User: The target is a pyridoxamine 5'-phosphate oxidase family protein from Streptomycetaceae.

Target sequence: MNESAAELAELQELIDDSVRRASPSLRASFGLPEQSLSAAQLVQRCAGVFQVVLATVTASGAPRCAPVGALIVGGKLYVPTGAQSHRARNLTERPALSLSLSAEDGFALIVHGTGRIMDASDPEFAAVEEAQFQARGTRVSDWGNGVFIAVEAESLFTYARDPAGNPA

Starting minibinder sequence: GRRERVKNIMRKQAEHAAKLGELPTPRQKEALFAEVFSTFIADDPAEPLSPEDAELAAELYQILLDIYRAQ

This is the structural model for those sequences.
Amino acid sequence: MNESAAELAELQELIDDSVRRASPSLRASFGLPEQSLSAAQLVQRCAGVFQVVLATVTASGAPRCAPVGALIVGGKLYVPTGAQSHRARNLTERPALSLSLSAEDGFALIVHGTGRIMDASDPEFAAVEEAQFQARGTRVSDWGNGVFIAVEAESLFTYARDPAGNPA
Amino acid sequence: GRRERVKNIMRKQAEHAAKLGELPTPRQKEALFAEVFSTFIADDPAEPLSPEDAELAAELYQILLDIYRAQ
Repeated sequence: MNESAAELAELQELIDDSVRRASPSLRASFGLPEQSLSAAQLVQRCAGVFQVVLATVTASGAPRCAPVGALIVGGKLYVPTGAQSHRARNLTERPALSLSLSAEDGFALIVHGTGRIMDASDPEFAAVEEAQFQARGTRVSDWGNGVFIAVEAESLFTYARDPAGNPA
Repeated sequence: GRRERVKNIMRKQAEHAAKLGELPTPRQKEALFAEVFSTFIADDPAEPLSPEDAELAAELYQILLDIYRAQ
């Protein structure tokens, strides 16, 4: 984990604010805030590239989802994808996205927000691409049309069956 | 071209996962395949696969199986 204290504090505030704004039903369903991971625990649990279901919105307003790889760099989420993929085109026109992960050990992650297409002109691109290379052995720069979706999370919920058992 | 680039990406990612000890389970194999398939082949699940994309998907899966069996 290479996140700064400031980056972890920002992620922690997002988690805490998301729980505060959540419906009573969502809090009850996930036992929040007690079952939530901390930002440090979340970053550790999601080290490397991990799989999520990413949802985007078509021109007709229909949802589309698919499993994709994601990574956390600097406390923020990124998804490698093709620049001309349908998901990238959807996000360019309609930036709303959601993503989720539900693991067999009871860990869950739910994120709602927007996505921005990030290419080599973005100052954080090199760091995200290096993280991708460490985790997967490839770089979007070598894909021919590769970019990242930079996730701008509005809400982020996390859950663990045993939060105390998750290292930070 | 595209076909050779995608096959090379699959090979590199599978070999990398094997070096890290991440590839030995059937679940990890299926997850890696699904990631590459979703990223490069089945970008819009509402569209049927072209014969070329179906063949590429089969080749990607075979690359993964070959590396998995080398464990």

Advisor: All structures and binding effects discussed here are computed predictions, not measurements.

User: After I9W/A31Q, does binding to the target go down?

Advisor: Yes, it is predicted to go down. In the binder's first helix, Trp9 keeps Ile9's contact with the target's Trp143 and adds packing and a hydrogen bond with its Thr138. In the second helix, Gln31 adds packing against the target's Gln51. But the binder's Lys12 and Gln13 both lose Thr138, so the bulky tryptophan may be displacing useful neighbours. The starting design remains the parent sequence.

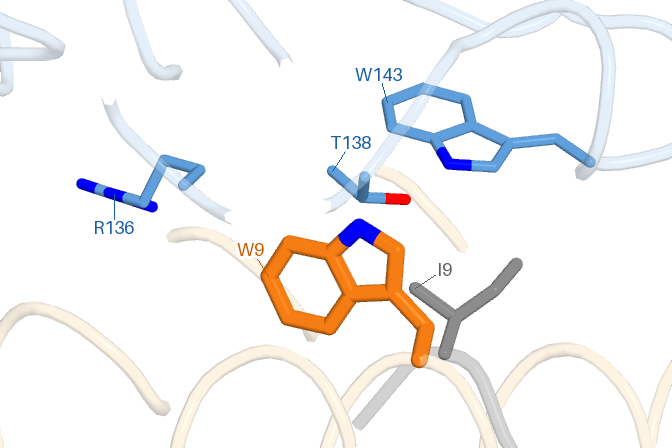
I9W beside the target's Arg136, Thr138 and Trp143, with the old side chain gray, the new one orange and target residues blue. In every panel, a dashed line is a polar contact in that particular model; only those that persist from model to model count as bonds in the text.

User: Does A31E/S38T strengthen the binder's hold on the target?

Advisor: No, predicted binding gets much weaker, and no reliable pose emerges. In the parent sequence, Ala31 hydrogen-bonds through its backbone to the target's Gln51, while Ser38, also in the second helix, hydrogen-bonds to the target's Arg87 and Pro67 backbone. Threonine's extra methyl may crowd that spot, though the new charge at 31 could also be responsible.

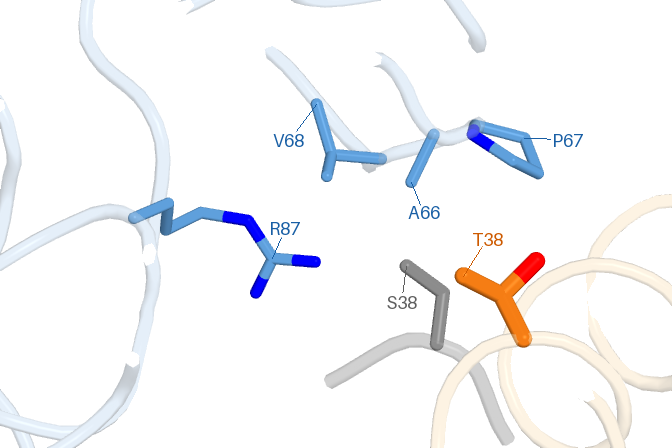
S38T laid onto the parent pose, near the target's Pro67, Val68 and Arg87.

User: With Q13E/A46D, does the binder attach better than before?

Advisor: Yes, it is predicted to attach better. Glu13 keeps the glutamine's packing and its hydrogen bond to the target's Thr138, and adds a salt bridge to the target's Arg136. In the binder's loop, Ala46 only grazes the target's Arg64, whereas Asp46 forms a salt bridge with it. Both edits put an acid beside an arginine, which plausibly explains the gain, though their shares cannot be separated. This variant becomes the parent sequence.

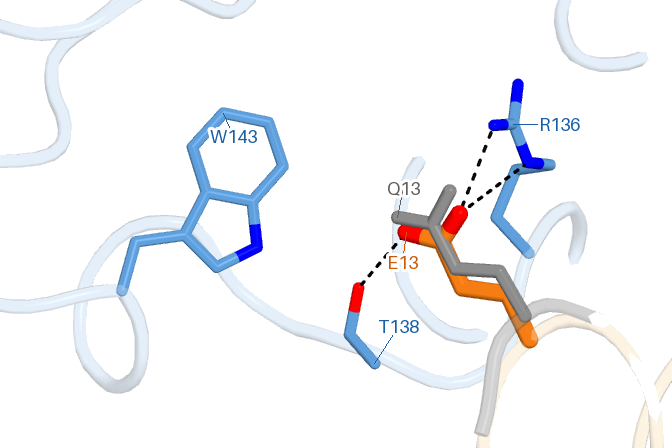
Q13E with the target's Arg136, Thr138 and Trp143.

User: Does binding get worse or better with T39I/F40I?

Advisor: Much worse, most likely, as the prediction cannot place the binder with confidence. The binder's Thr39 and Phe40, in the second helix, both rest against the target's Trp143. Isoleucine is hydrophobic, but it offers neither threonine's hydroxyl nor a flat ring, so shape may matter more here than greasiness.

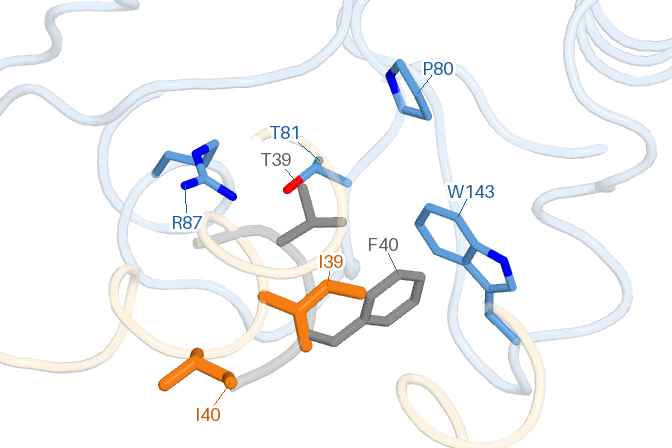
T39I/F40I near the target's Pro80, Thr81, Arg87 and Trp143.

User: If D44G/P45D were made, would binding suffer?

Advisor: Yes, it is expected to suffer. The binder's Asp44 forms a salt bridge with the target's Arg64 and lies against its His86, while Gly44 hardly reaches either. Asp45 touches His86 in place of proline's contact with Arg64. The binder's Ser38 and Asp43 also lose hydrogen bonds to the target's Arg87 and His86, respectively. Adding glycine and removing proline may leave the loop too flexible.

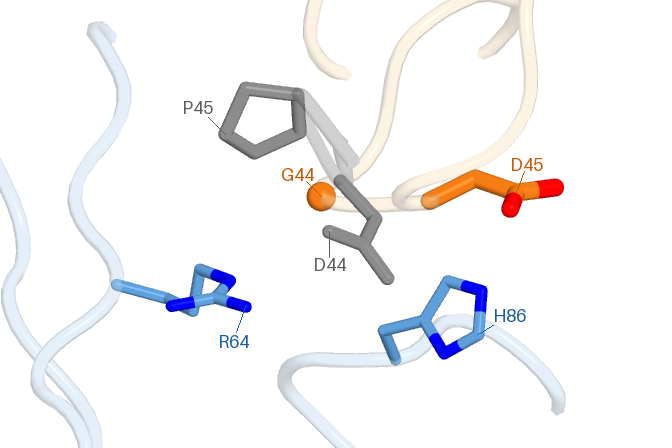
D44G/P45D beside the target's Arg64 and His86.

User: After I9W/K12Y, does binding drop?

Advisor: Yes, the predicted drop is large. Trp9 adds contact with the target's Arg136, and Tyr12 lies against the target's Arg136 and Gly137, leaving the Thr138 that lysine touches. The binder's Glu13 loses Thr138 too, and its Arg5 loses the target's Gly144. Both variants with Trp9 pull position 13 off Thr138, which suggests that large rings crowd this face of the first helix.

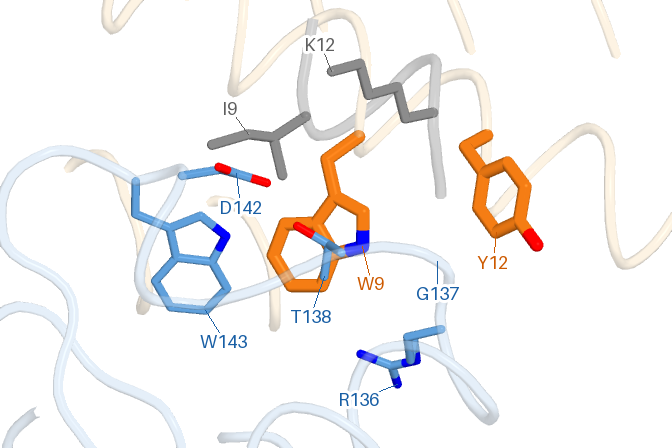
I9W/K12Y with the target's Arg136, Gly137, Thr138 and Trp143.

User: Does F40V/D43S tighten the binder's grip?

Advisor: No, the modelled grip is far weaker, with no trustworthy pose. Valine removes the ring that meets the target's Trp143. Serine shortens and neutralizes the binder's Asp43, a loop residue that hydrogen-bonds to the target's His86 and pairs with the charge of its Arg87. Either could matter, although this is another setback with a branched aliphatic residue at 40.

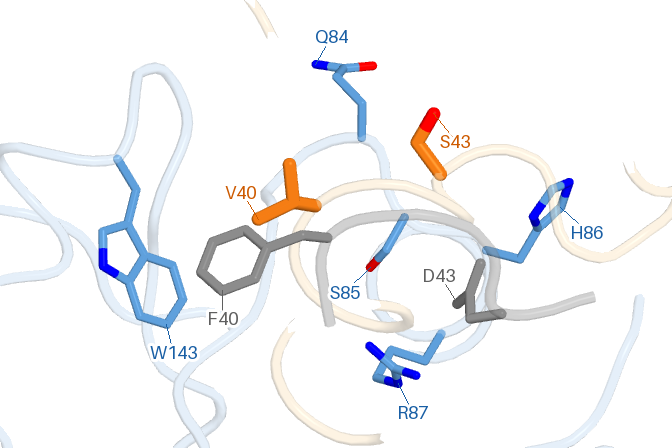
F40V/D43S laid onto the parent pose, near the target's Ser85, His86, Arg87 and Trp143.

User: Does the binder attach better after E13R/E35Y?

Advisor: No, it is predicted to attach far less well, and its position becomes uncertain. The binder's Glu13 and Glu35, one from each contacting helix, both form salt bridges with the target's Arg136. Arg13 would bring a like charge to that arginine. Tyr35 would put a large neutral ring where glutamate fits against the target's Gln51, Val68 and Gly69.

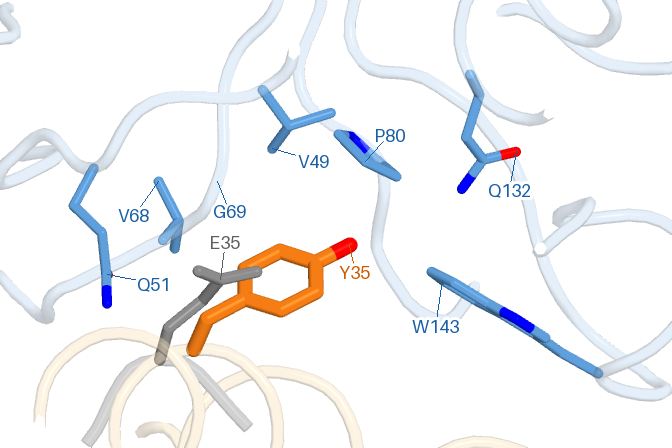
E35Y among the target's Val49, Gln51, Val68 and Gly69.

User: Is binding worse or better with L32F/F40H?

Advisor: Better, according to the prediction. In the second helix, Leu32 only brushes the target's Gln51 and Arg136, whereas Phe32 packs against Arg136, and aromatic rings often suit arginine's flat, charged end. His40 keeps a ring against the target's Trp143. The binder's His16 also gains a hydrogen bond to the backbone of the target's Ala135, while its Ile9 loses the target's Thr138. Both edits are carried into the parent sequence.

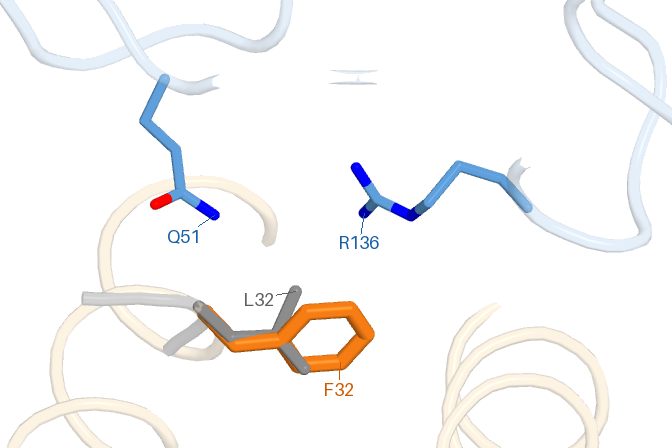
L32F beside the target's Gln51 and Arg136.

User: Would binding suffer with R5L/F32Y?

Advisor: Yes, predicted binding would suffer badly, and no dependable pose is found. The binder's Arg5, early in the first helix, hydrogen-bonds to the backbone of the target's Trp143, which a leucine side chain cannot do. Tyr32 adds a hydroxyl to the ring beside the target's Arg136. The result does not reveal which edit costs more.

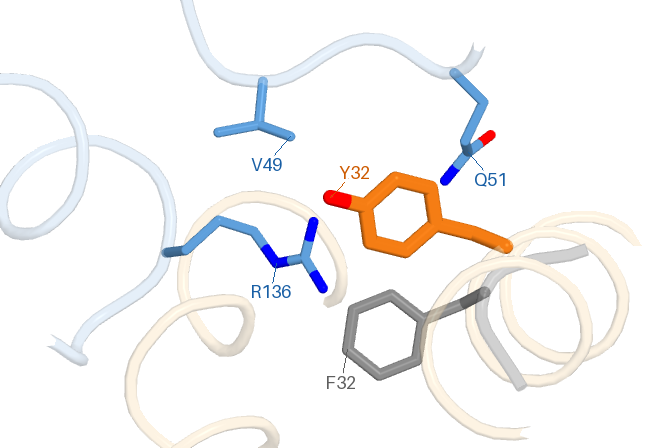
F32Y laid onto the parent pose, near the target's Val49, Gln51 and Arg136.

User: After H16W/D43Q, does binding go down?

Advisor: Yes, it falls sharply in the prediction, which leaves the complex unresolved. The binder's His16, in the first helix, hydrogen-bonds to the backbone of the target's Gln134 and Ala135, an arrangement the larger tryptophan may be unable to copy. Gln43 removes the charge that pairs with the target's Arg87.

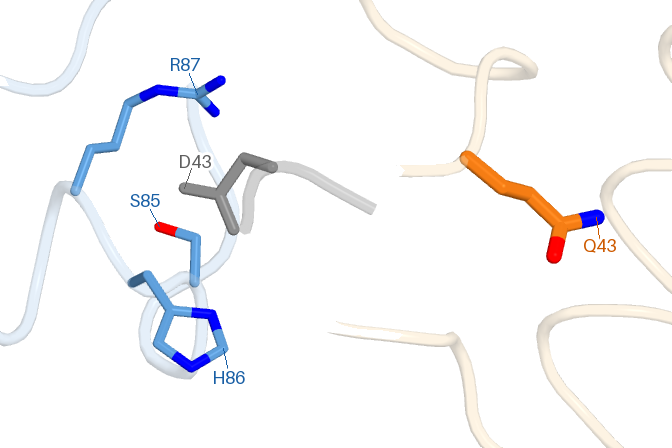
D43Q laid onto the parent pose, beside the target's Ser85, His86 and Arg87.

User: Does D43Q/D44E strengthen the hold?

Advisor: No, predicted binding stays roughly where it was. Gln43 keeps contact with the target's Ser85 and a backbone hydrogen bond to its His86, but loses its Arg87. Glu44 trades aspartate's contacts with His86 for a salt bridge to the target's Arg89, perhaps in compensation. Since Gln43 is tolerated here, Trp16 looks the likelier problem in the previous variant. The parent sequence is unchanged.

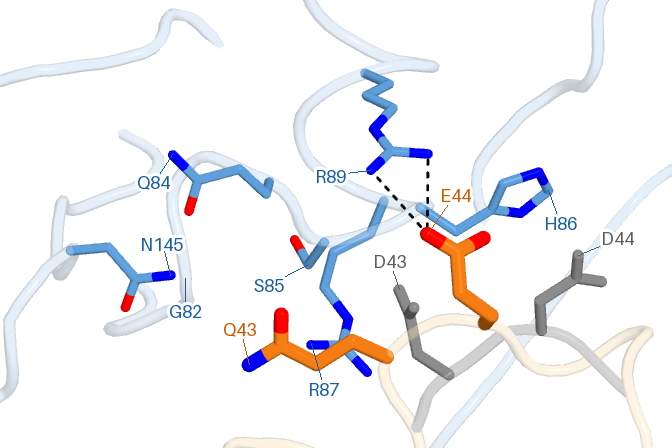
D43Q/D44E with the target's Ser85, His86, Arg87 and Arg89.

User: With R5A/E35L, does the binder attach better than before?

Advisor: No, it is expected to attach much less well. Ala5 loses the hydrogen bond to the target's Trp143 backbone and makes no lasting contact. Leu35 still fits against the target's Gln51, Val68 and Gly69, and reaches its Pro67, but gives up the hydrogen bonds to Gln51 and Gly69 and the salt bridge to the target's Arg136. Filling the space apparently does not make up for the polar contacts these edits remove.

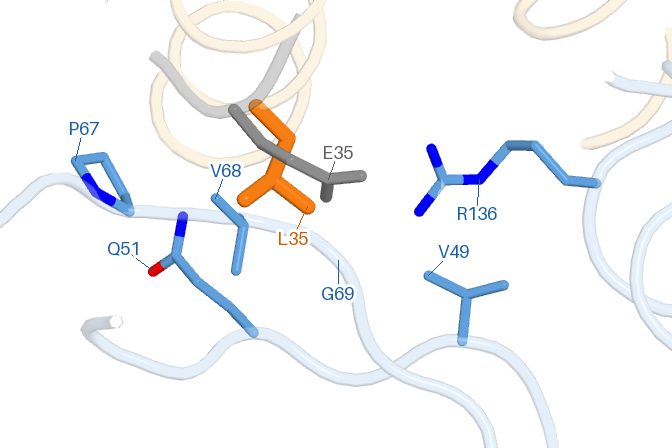
E35L among the target's Gln51, Pro67, Val68, Gly69 and Arg136.

User: Does R5L/E13K make binding worse or better?

Advisor: Much worse, most likely, with no convincing modelled pose. Leu5 again cannot supply arginine's hydrogen bond to the target's Trp143 backbone. Lys13 reverses the charge facing the target's Arg136, so attraction probably turns into repulsion. Both positive residues tried at 13 appear in poor variants, though each comes with another edit.

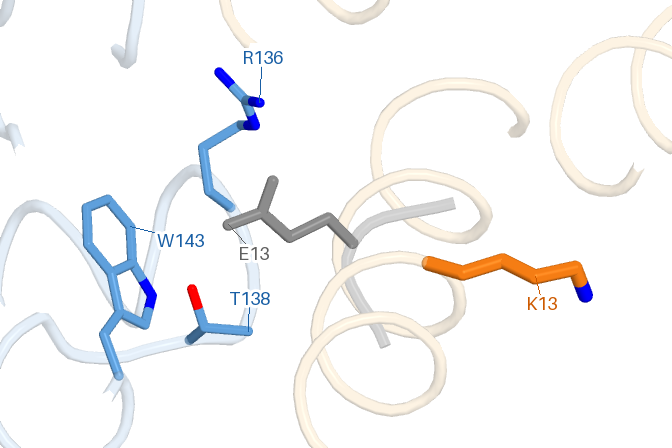
E13K laid onto the parent pose, near the target's Arg136, Thr138 and Trp143.

User: If K12R/F32L were made, would binding suffer?

Advisor: Yes, the computed loss is large. Arg12 keeps lysine's contact with the target's Thr138 and adds a hydrogen bond to its Gly137 backbone and a salt bridge to its Asp142, so the contacts at 12 do not explain the loss. Leu32 once more hardly reaches the target's Arg136, and the binder's Asp44 loses its hydrogen bond to the target's His86. This suggests that Phe32 is valuable, without clearing Arg12.

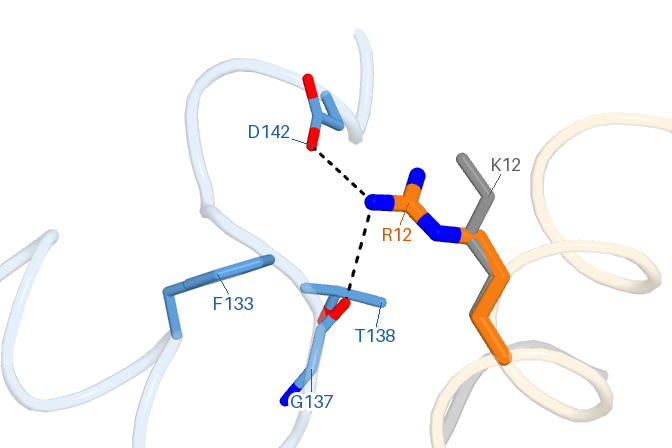
K12R with the target's Gly137, Thr138 and Asp142.

User: After K12R/S38G, does binding decline?

Advisor: Yes, it is predicted to decline steeply, and the binder has no well-defined placement. Glycine removes the binder's Ser38 hydroxyl from beside the target's Pro67 and Arg87, and may also loosen the second helix. Arg12, replacing the lysine against the target's Thr138, is shared with the previous variant, so it may contribute too.

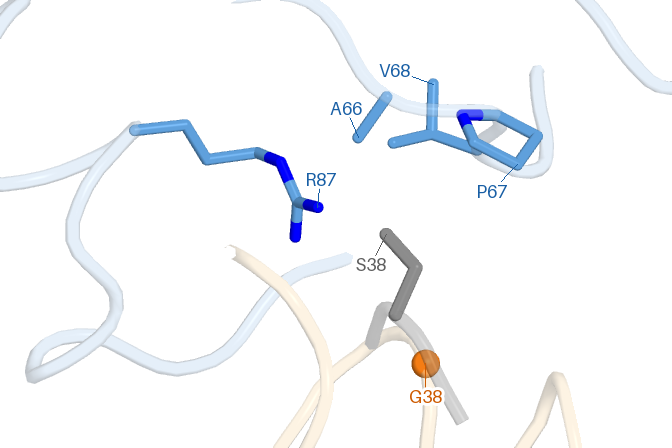
S38G near the target's Ala66, Pro67, Val68 and Arg87.

User: Does D44I/D46T strengthen the binder's hold?

Advisor: No, predicted binding gets far weaker. The binder loses Asp44's hydrogen bond to the target's His86 and Asp46's salt bridge to the target's Arg64, and neither replacement stays in contact. The binder's Asp43 also loses a hydrogen bond to His86, and its Pro45 leaves Arg64. The loop seems to need its acids to stay on this basic patch.

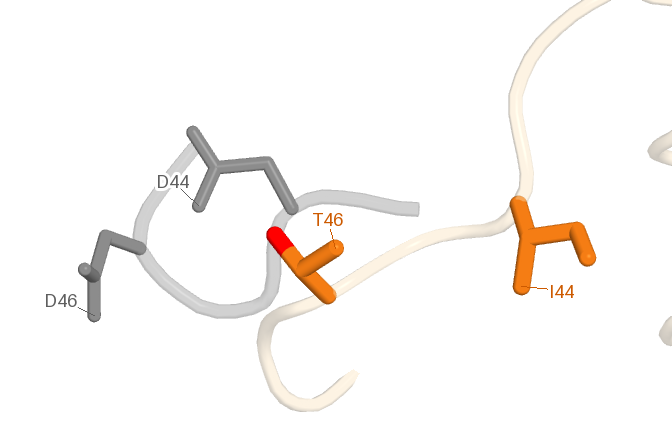
D44I/D46T, with the parent binder laid onto the variant's pose.

User: Does the binder attach better with R5Q/V36P?

Advisor: No, modelled attachment is much poorer, and the pose is in doubt. Glutamine is shorter than the binder's Arg5 and may not reach the target's Trp143 backbone. The binder's Val36 scarcely contacts the target's Arg136, but it sits within the second helix, where proline would break the backbone hydrogen bonding and could disturb its neighbours.

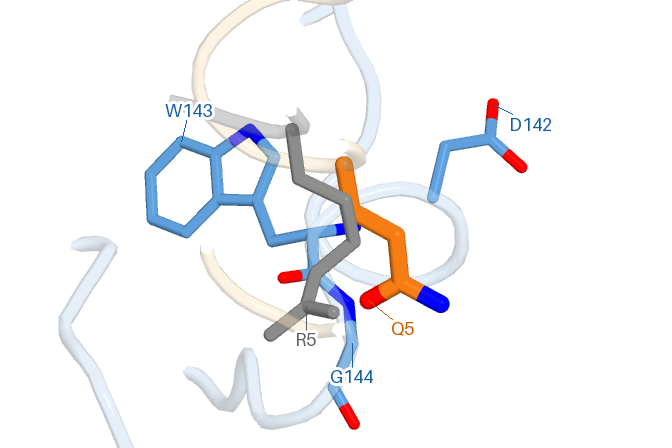
R5Q laid onto the parent pose, near the target's Asp142, Trp143 and Gly144.

User: Is binding worse or better with H40F/D44I?

Advisor: Worse, the prediction says. Phe40 meets the target's Trp143 just as histidine does. Ile44 lies against the target's Arg64, His86 and Arg87, but lacks aspartate's hydrogen bond to His86, and the binder's Pro45 loses Arg64. A hydrophobic side chain probably suits this polar patch poorly, though the return to phenylalanine may also cost something.

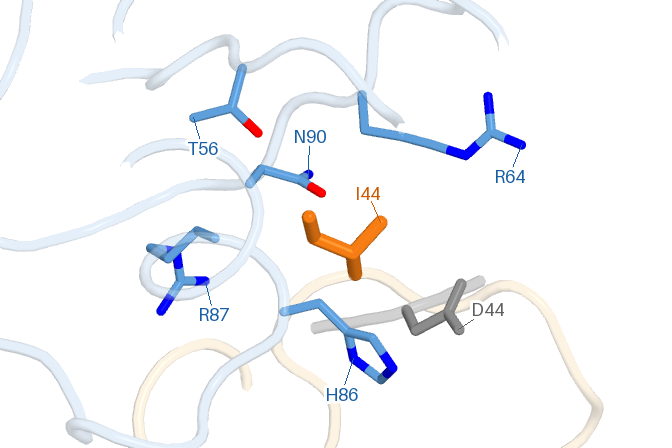
D44I among the target's Arg64, His86 and Arg87.

User: Which design comes out best overall?

Advisor: The one carrying Q13E/L32F/F40H/A46D. It is predicted to bind far better than the starting design, with a confidently modelled interface.

Its sequence is: GRRERVKNIMRKEAEHAAKLGELPTPRQKEAFFAEVFSTHIADDPDEPLSPEDAELAAELYQILLDIYRAQ

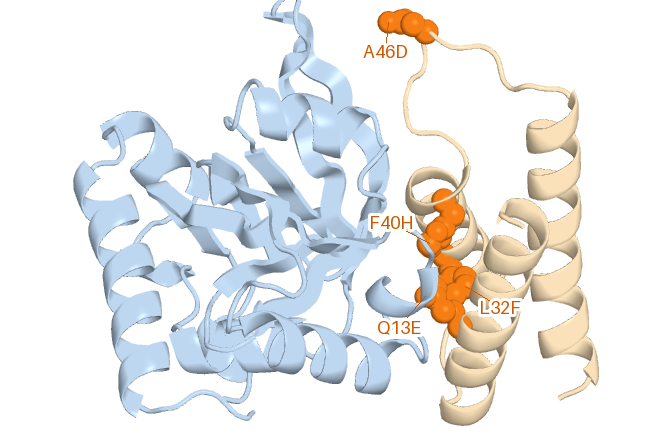
The whole final complex, with the target pale blue, the binder pale orange and the side chains that differ from the start as orange spheres.

User: What does this target want from a binder?

Advisor: The predictions favor acids facing its arginines, with the caution that every variant pairs two edits, so single-position preferences are inferences. The target's Arg136 is central, taking the binder's Glu13 and Glu35 as charge partners and its Phe32 as a packing ring. The target's Arg64, His86 and Arg87 suit an acidic binder loop of Asp43, Asp44 and Asp46, although Gln43 with Glu44 does about as well.

Around the target's Trp143, the predictions favor binder residues Ile9 and Thr39, a ring such as histidine at 40, and Arg5 reaching the backbone. The binder's His16 and small Ser38 supply further hydrogen bonds to the target's backbone, and its Lys12 rests on the target's Thr138.

In the binder, they disfavor positive charge at 13, bulky rings at 9, 12, 16 or 35, branched aliphatic residues at 40, hydrophobic replacements for the interface acids, and proline or glycine in the second helix. Added contacts tend not to help when existing hydrogen bonds and salt bridges are lost along the way.